# Mutating an antibody Fv against a DUF6471 domain-containing protein

The target is a DUF6471 domain-containing protein from Alphaproteobacteria.

Target sequence: MPVDEKDWEEMVKNMLRAQMMLEGVSYAALADRLAELGIMDNELNLRNKVSRGRFTAVFFMQCMMALGADRLKMPASVEEAARKGGAQAIARAQGAEQ

Starting Fv, numbered sequentially along each chain: VH: QVQLQQSGPRLVRPSQTLSLTCAISGDSVDTNNVLWSWIRQSPSRGLEWLGRTLYVLYWINDYAVSVKSRITVNPDTSRNQFTLQLNSVTPEDTALYYCARETFDLLAFDIWGQGTLVTVSS VL: QSALTQPASVSGSPGQSITISCTGTSSEVENLKAVSWYQQHPDKAPKVLLYEDSKRASGVSSRFSGSKSGNTASLTISGLQAEDQADYHCSSFAKGRTIVFGGGTKLTVL

In silico complex, binder last:
Amino acid sequence: MPVDEKDWEEMVKNMLRAQMMLEGVSYAALADRLAELGIMDNELNLRNKVSRGRFTAVFFMQCMMALGADRLKMPASVEEAARKGGAQAIARAQGAEQ
Amino acid sequence: QVQLQQSGPRLVRPSQTLSLTCAISGDSVDTNNVLWSWIRQSPSRGLEWLGRTLYVLYWINDYAVSVKSRITVNPDTSRNQFTLQLNSVTPEDTALYYCARETFDLLAFDIWGQGTLVTVSS
Amino acid sequence: QSALTQPASVSGSPGQSITISCTGTSSEVENLKAVSWYQQHPDKAPKVLLYEDSKRASGVSSRFSGSKSGNTASLTISGLQAEDQADYHCSSFAKGRTIVFGGGTKLTVL
Repeated sequence: MPVDEKDWEEMVKNMLRAQMMLEGVSYAALADRLAELGIMDNELNLRNKVSRGRFTAVFFMQCMMALGADRLKMPASVEEAARKGGAQAIARAQGAEQ
Repeated sequence: QVQLQQSGPRLVRPSQTLSLTCAISGDSVDTNNVLWSWIRQSPSRGLEWLGRTLYVLYWINDYAVSVKSRITVNPDTSRNQFTLQLNSVTPEDTALYYCARETFDLLAFDIWGQGTLVTVSS
Repeated sequence: QSALTQPASVSGSPGQSITISCTGTSSEVENLKAVSWYQQHPDKAPKVLLYEDSKRASGVSSRFSGSKSGNTASLTISGLQAEDQADYHCSSFAKGRTIVFGGGTKLTVL
């Protein structure tokens, strides 16, 4: 089944938010870090931009640099990357049928 | 309502493996933007974060330096739970063990299990 | 020792305000990151009070407030009440994607 653009938007949103969670960085703190790199934004705009998942690759890289990321690990497959609730949703559906 | 229910033995002998389970209801162990942690508490050391598991595209685990060589946190999507395994325990691992949820919106532990007191002794 | 230093105990009378500090004191926490605060009554699991330094969790009274300056975070409880008697813990993110807690502070309401 083809993966639609919304699925890709969710993937990149989740990648960025995960990096923030792992580093303990709020949107307010991310704005401060971006300012140190000369990139002006604010908490509200960052929250809206990230939540849409339609941000540019440039914005994504700026955020990942500000978060100290030095590599990206690609998803195991496009299908896995696209699923919200992925492996759990499949497992629960299989369990319910039993 | 999200609830975390802990289970596991309360007495473990030195040098053996401490194993605890945290069953999740009202949420999923592989929900994006949610981390699942183990935290323990003792009179001498207070609260001590041990490690966590998180699913985003793949499973990520992070562990406290003090237990990194002995700890494993395993998610189980089929049973909607996650487990703690702590190898080679000593009496210093005696503590009240909690599982806890952390969400992106809080960057804090908002849901805790009931706690399991584990004693490590002969 | 804890990577975050808290006073072992503080006390106050009903109606007073008290402040509990939380200071990063190890190389693991050279700069405090998002700080959270937890209240723990005897024989109960901790309950989150504040997150992101000063934001109150749902249902938490406005008598609880937080701040952070430099490498020290503070929890202030105003209008102290008997039920505030509990242990209070601070937490911060630390190096290597880890999380650390303070040693805890026992609040006594006299």

All structures and outcomes here are computed predictions, and none comes from an experiment.

## Heavy Ile60Phe

Heavy Ile60Phe is predicted to weaken binding relative to the starting design. Both side chains rest against target Leu22, so the larger ring finds no new partner. Nearby, heavy Tyr58 gains contact with target Met74 while heavy Leu57 loses target Met11, a trade that does not clearly explain the result.

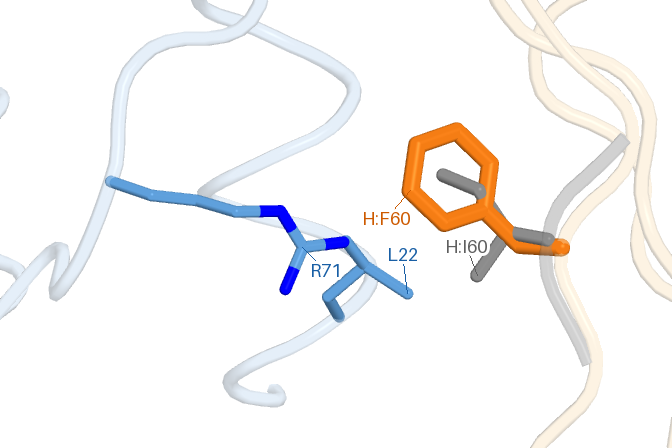
Heavy Ile60Phe, with the old side chain gray, the new one orange, and target Leu22 and Arg71 blue. Throughout, dashed lines are the polar contacts of just the one model drawn; the text goes by what most predictions agree on, which may be fewer bonds.

## Heavy Asp30Thr and Leu35Ala

Together, heavy Asp30Thr and Leu35Ala come out ahead in the prediction, and this mutant becomes the running best. The aspartate only grazes the target around Gly85, whereas threonine hydrogen-bonds to target Arg83 through both backbone and side chain. Alanine gives up most of leucine's contact with target Met21, which heavy Glu102 now meets. Either mutation, or both, could account for the gain.

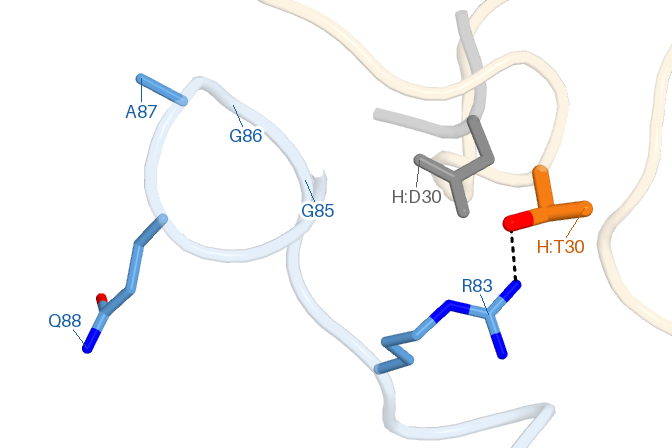
Heavy Asp30Thr beside target Arg83, Gly85, Gly86 and Gln88.

## Heavy Leu107Asn

Predicted affinity is lower with heavy Leu107Asn. Leucine lies against target Met21, Gly24 and Ser26, while asparagine merely brushes target Val25 and Ser26. The two side chains are similar in size, which suggests that leucine's nonpolar surface is what counts.

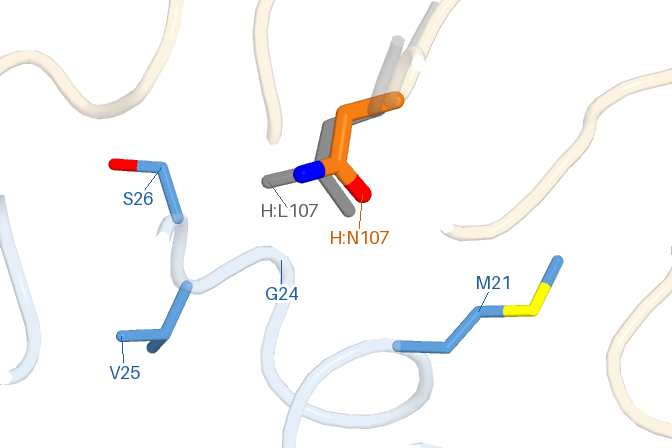
Heavy Leu107Asn with target Met21, Gly24, Val25 and Ser26.

## Heavy Tyr58Lys and Glu102Ala

The mutant combining heavy Tyr58Lys and Glu102Ala comes out behind in the prediction. Lysine keeps tyrosine's contact with target Lys73 but brings like charges together, and alanine scarcely reaches target Met21, where the glutamate rested. Repulsion and lost packing are both plausible costs, and this mutant cannot separate them.

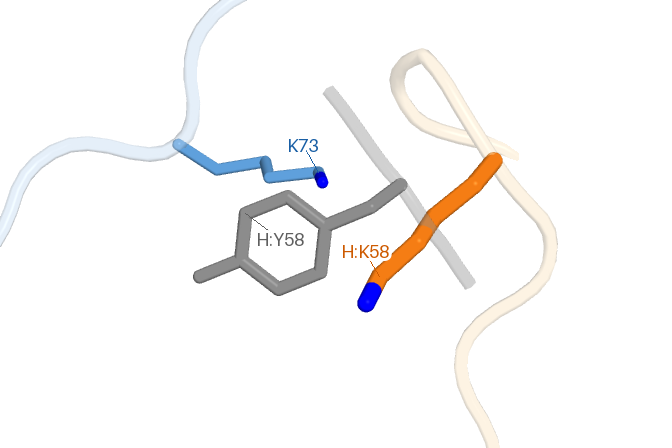
Heavy Tyr58Lys next to target Lys73.

## Heavy Arg52Thr

Heavy Arg52Thr is predicted to weaken binding greatly. Arginine lies along target Leu22 and hydrogen-bonds to its backbone, while threonine makes no lasting contact with the target. Arginine combines a long hydrocarbon stem with a hydrogen-bond donor at its tip, and a short side chain probably cannot span the gap.

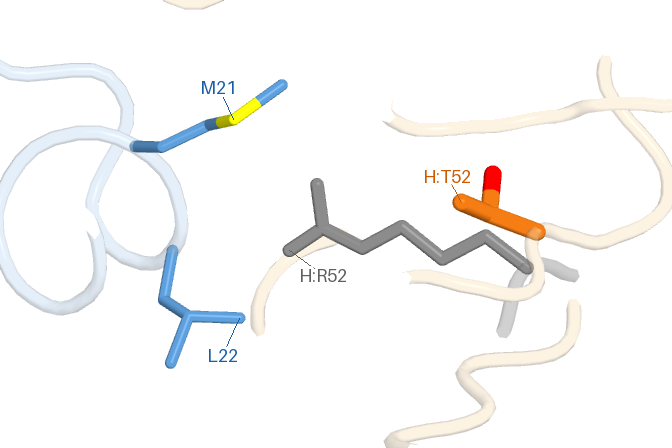
Heavy Arg52Thr with target Met21 and Leu22.

## Heavy Arg52Val

With heavy Arg52Val, predicted affinity is much lower than for the running best. The mutant cannot be placed reliably on the target, so its contacts are unknown. Valine lacks both the reach and the donor group that arginine uses at target Leu22, a likely reason for the loss.

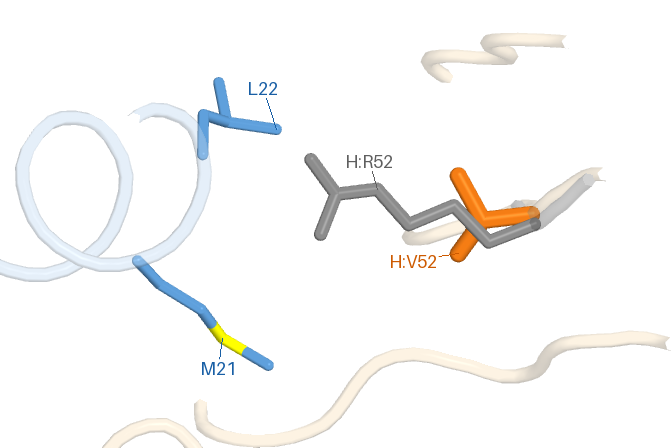
Heavy Arg52Val, overlaid on the earlier design's pose, with target Met21 and Leu22.

## Heavy Ala35Met

Heavy Ala35Met falls behind in the prediction. Methionine presses against target Met21, which alanine hardly reaches, but heavy Glu102 loses its own contact there. That glutamate contact is also absent with the original leucine at heavy 35, so a bulky residue may compete with it for space.

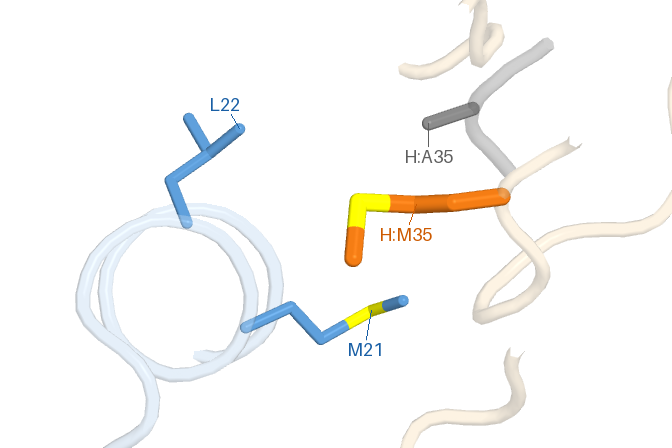
Heavy Ala35Met near target Met21 and Leu22.

## Heavy Ser28Phe

Heavy Ser28Phe is predicted to strengthen binding and is carried forward. In the preceding running best, serine has no stable partner on the target. Phenylalanine settles against target Gly86, Ala87 and Ile90, and heavy Thr30 gains a backbone-to-backbone hydrogen bond with that glycine. The small glycine and alanine probably leave room for the ring, while the isoleucine offers it hydrophobic surface.

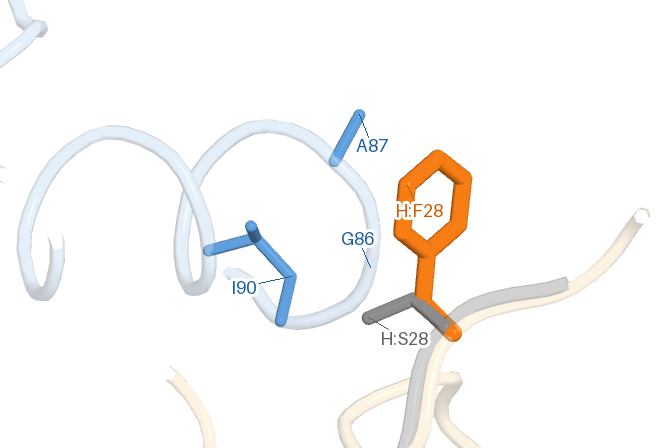
Heavy Ser28Phe, with the old binder overlaid on the new pose, beside target Gly86, Ala87 and Ile90.

## Heavy Tyr58Leu

Predicted affinity drops sharply with heavy Tyr58Leu. Leucine still contacts target Lys73, so the cost may arise elsewhere. Heavy Arg52 and Thr30 lose their hydrogen bonds to the backbones of target Leu22 and Gly86, and heavy Val56 leaves target Asn14. A new salt bridge from heavy Asp105 to target Arg17 apparently fails to compensate.

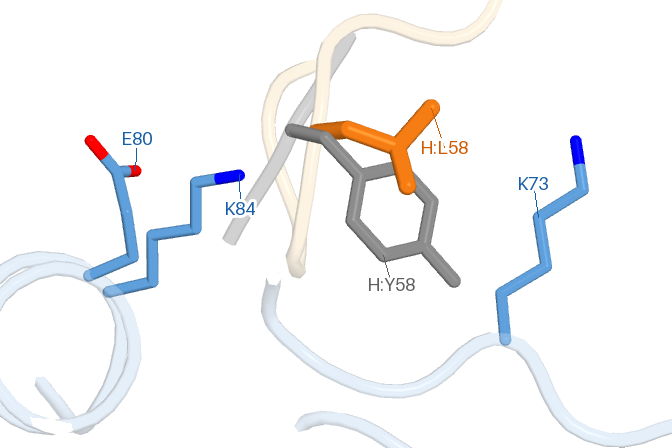
Heavy Tyr58Leu with target Lys73, Glu80 and Lys84.

## Heavy Asn32Thr and Phe104Ile

Pairing heavy Asn32Thr with Phe104Ile puts the mutant far behind in the prediction. Threonine abandons asparagine's hydrogen bond to target Asn14 and touches target Gly85 instead. Isoleucine retains target Met20 and Met21 but misses Arg17 and Tyr27, which the ring also covers. Both mutations remove interactions, so neither can be blamed alone.

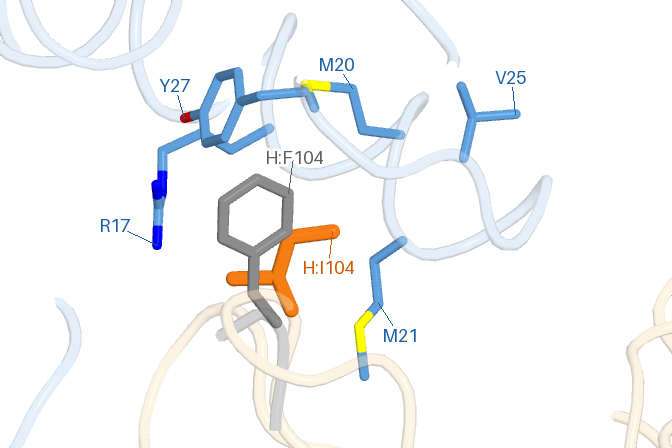
Heavy Phe104Ile among target Arg17, Met20, Met21 and Tyr27.

## Heavy Glu102Tyr

Heavy Glu102Tyr gives a much lower predicted affinity. Despite its size, tyrosine only skims target Met21, against which glutamate sits closely. Heavy Arg52 also loses both its packing and its hydrogen bond at target Leu22. The ring may fit poorly enough to unsettle the surrounding interface.

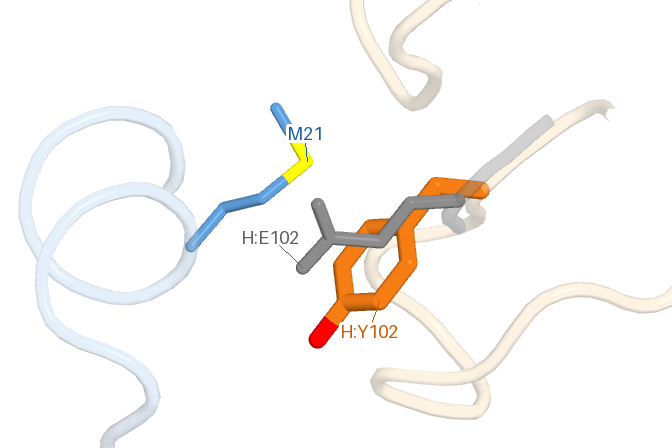
Heavy Glu102Tyr beside target Met21.

## Heavy Tyr58Asp

Heavy Tyr58Asp is predicted to weaken binding. Aspartate keeps the contact with target Lys73 and adds a salt bridge to it. Further polar interactions appear elsewhere, although heavy Leu57 loses target Met11. These contacts do not readily explain the decline, but salt bridges often return little once the cost of shedding water is paid.

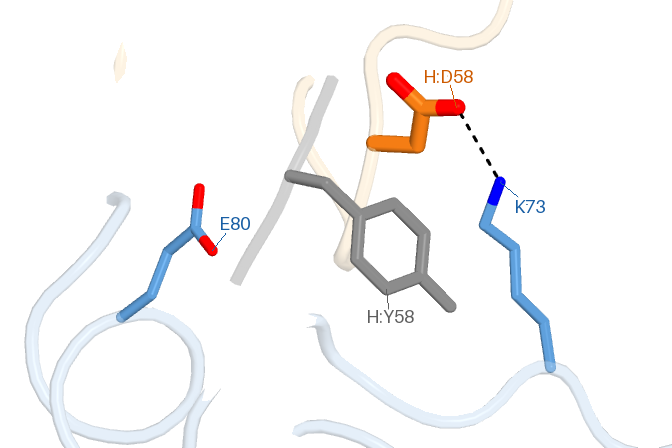
Heavy Tyr58Asp with target Lys73 and Glu80.

## Heavy Leu54Thr

The heavy Leu54Thr mutant trails the running best in the prediction. Leucine spans target Met21 and Leu22, whereas threonine reaches only Leu22, and heavy Glu102 also slips off Met21. A shorter, more polar side chain probably covers this hydrophobic patch less well.

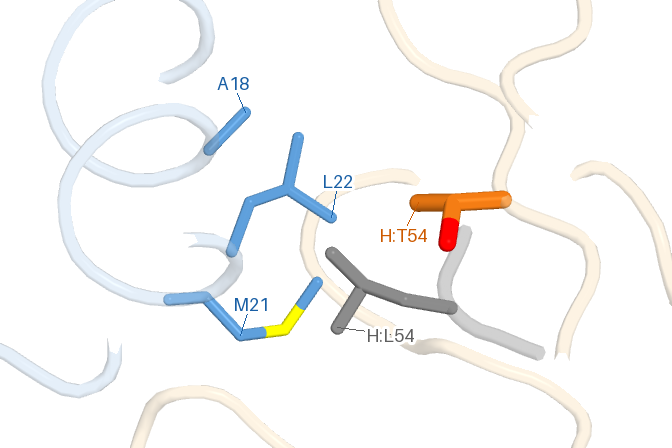
Heavy Leu54Thr near target Ala18, Met21 and Leu22.

## Light Arg97Trp

Light Arg97Trp is predicted to weaken binding severely. Arginine rests against target Leu22, but the mutant yields no trustworthy complex for comparison. A rigid indole may not fit where a flexible arginine does, though that remains conjecture.

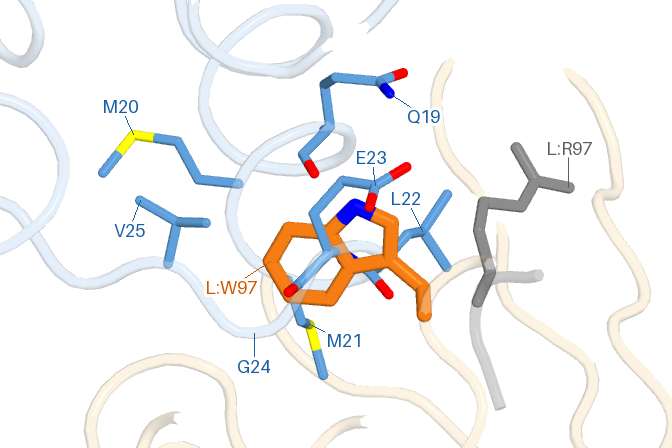
Light Arg97Trp, overlaid on the earlier design's pose, with target residues Gln19 through Val25.

## Heavy Phe104Glu

With heavy Phe104Glu, predicted affinity is lower. Glutamate stays against target Arg17 and Met21 and forms a salt bridge with the arginine, but it loses target Met20 and Tyr27. The ring's broad coverage appears to be worth more than the charge pair.

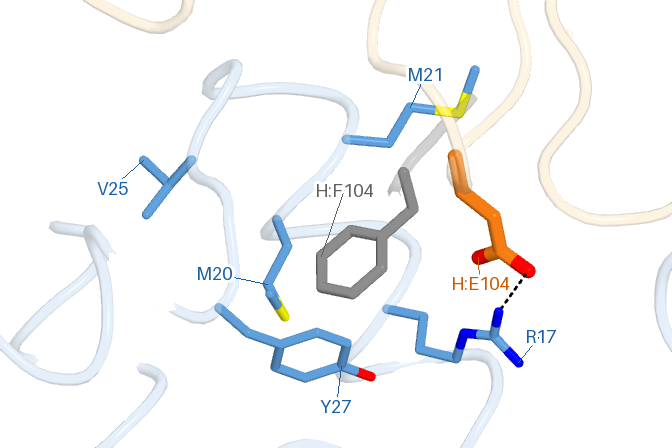
Heavy Phe104Glu among target Arg17, Met20, Met21 and Tyr27.

## Heavy Leu57Phe

Heavy Leu57Phe comes out ahead in the prediction and joins the running best. Phenylalanine keeps leucine's contacts with target Met11, Met15 and Pro75 and extends to Met74 and Glu80. Flexible methionines mold well around aromatic rings, which may explain the gain. Elsewhere, heavy Val56 loses target Ala18, while heavy Thr77 in the framework meets target Ala89, Ile90 and Ala93.

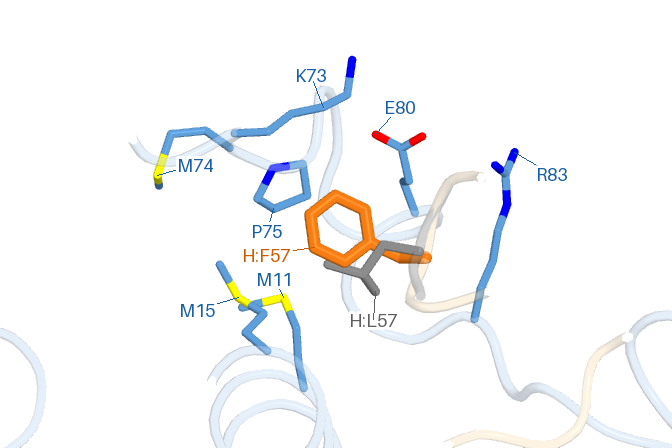
Heavy Leu57Phe with target Met11, Met15, Met74, Pro75 and Glu80.

## The final design

The best design overall carries heavy Ser28Phe, Asp30Thr, Leu35Ala and Leu57Phe, and its predicted affinity is much higher than that of the starting Fv.

Final sequence: VH: QVQLQQSGPRLVRPSQTLSLTCAISGDFVTTNNVAWSWIRQSPSRGLEWLGRTLYVFYWINDYAVSVKSRITVNPDTSRNQFTLQLNSVTPEDTALYYCARETFDLLAFDIWGQGTLVTVSS VL: QSALTQPASVSGSPGQSITISCTGTSSEVENLKAVSWYQQHPDKAPKVLLYEDSKRASGVSSRFSGSKSGNTASLTISGLQAEDQADYHCSSFAKGRTIVFGGGTKLTVL

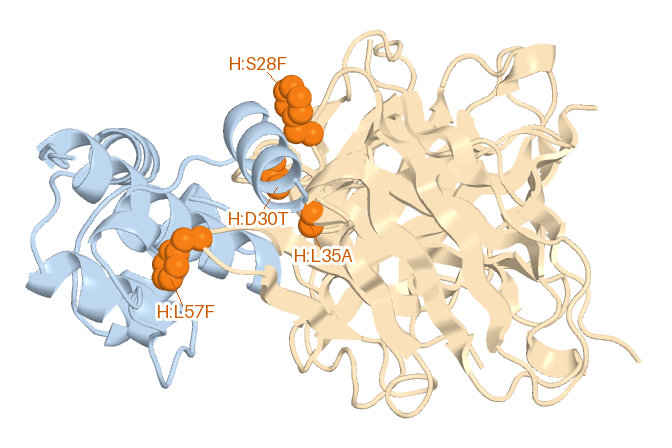
The final complex, with the target pale blue, the binder pale orange, and side chains that differ from the start as orange spheres.

## What this target wants from a binder

The predictions favor close coverage of target Met21 and Leu22 and their neighbors. That means arginine at heavy 52 to reach the target backbone, leucines at heavy 54 and 107, and a broad phenylalanine at heavy 104. They also favor retaining heavy Glu102, heavy Ile60 and light Arg97, with alanine preferred over methionine at heavy 35.

Around that center, the predictions favor phenylalanine at heavy 28 against target Gly86, Ala87 and Ile90, and at heavy 57 among the target's methionines. Tyrosine is the best residue tried at heavy 58, beside target Lys73. Heavy Thr30 and Asn32 supply hydrogen bonds, though neither is tested alone.

The changes to avoid, according to the predictions, are shortening heavy Arg52, trading hydrophobic coverage for polar groups or salt bridges, and putting aromatic bulk at heavy 60, heavy 102 or light 97. In this series, added rings are favored where they reach new target surface and leave the central contacts intact.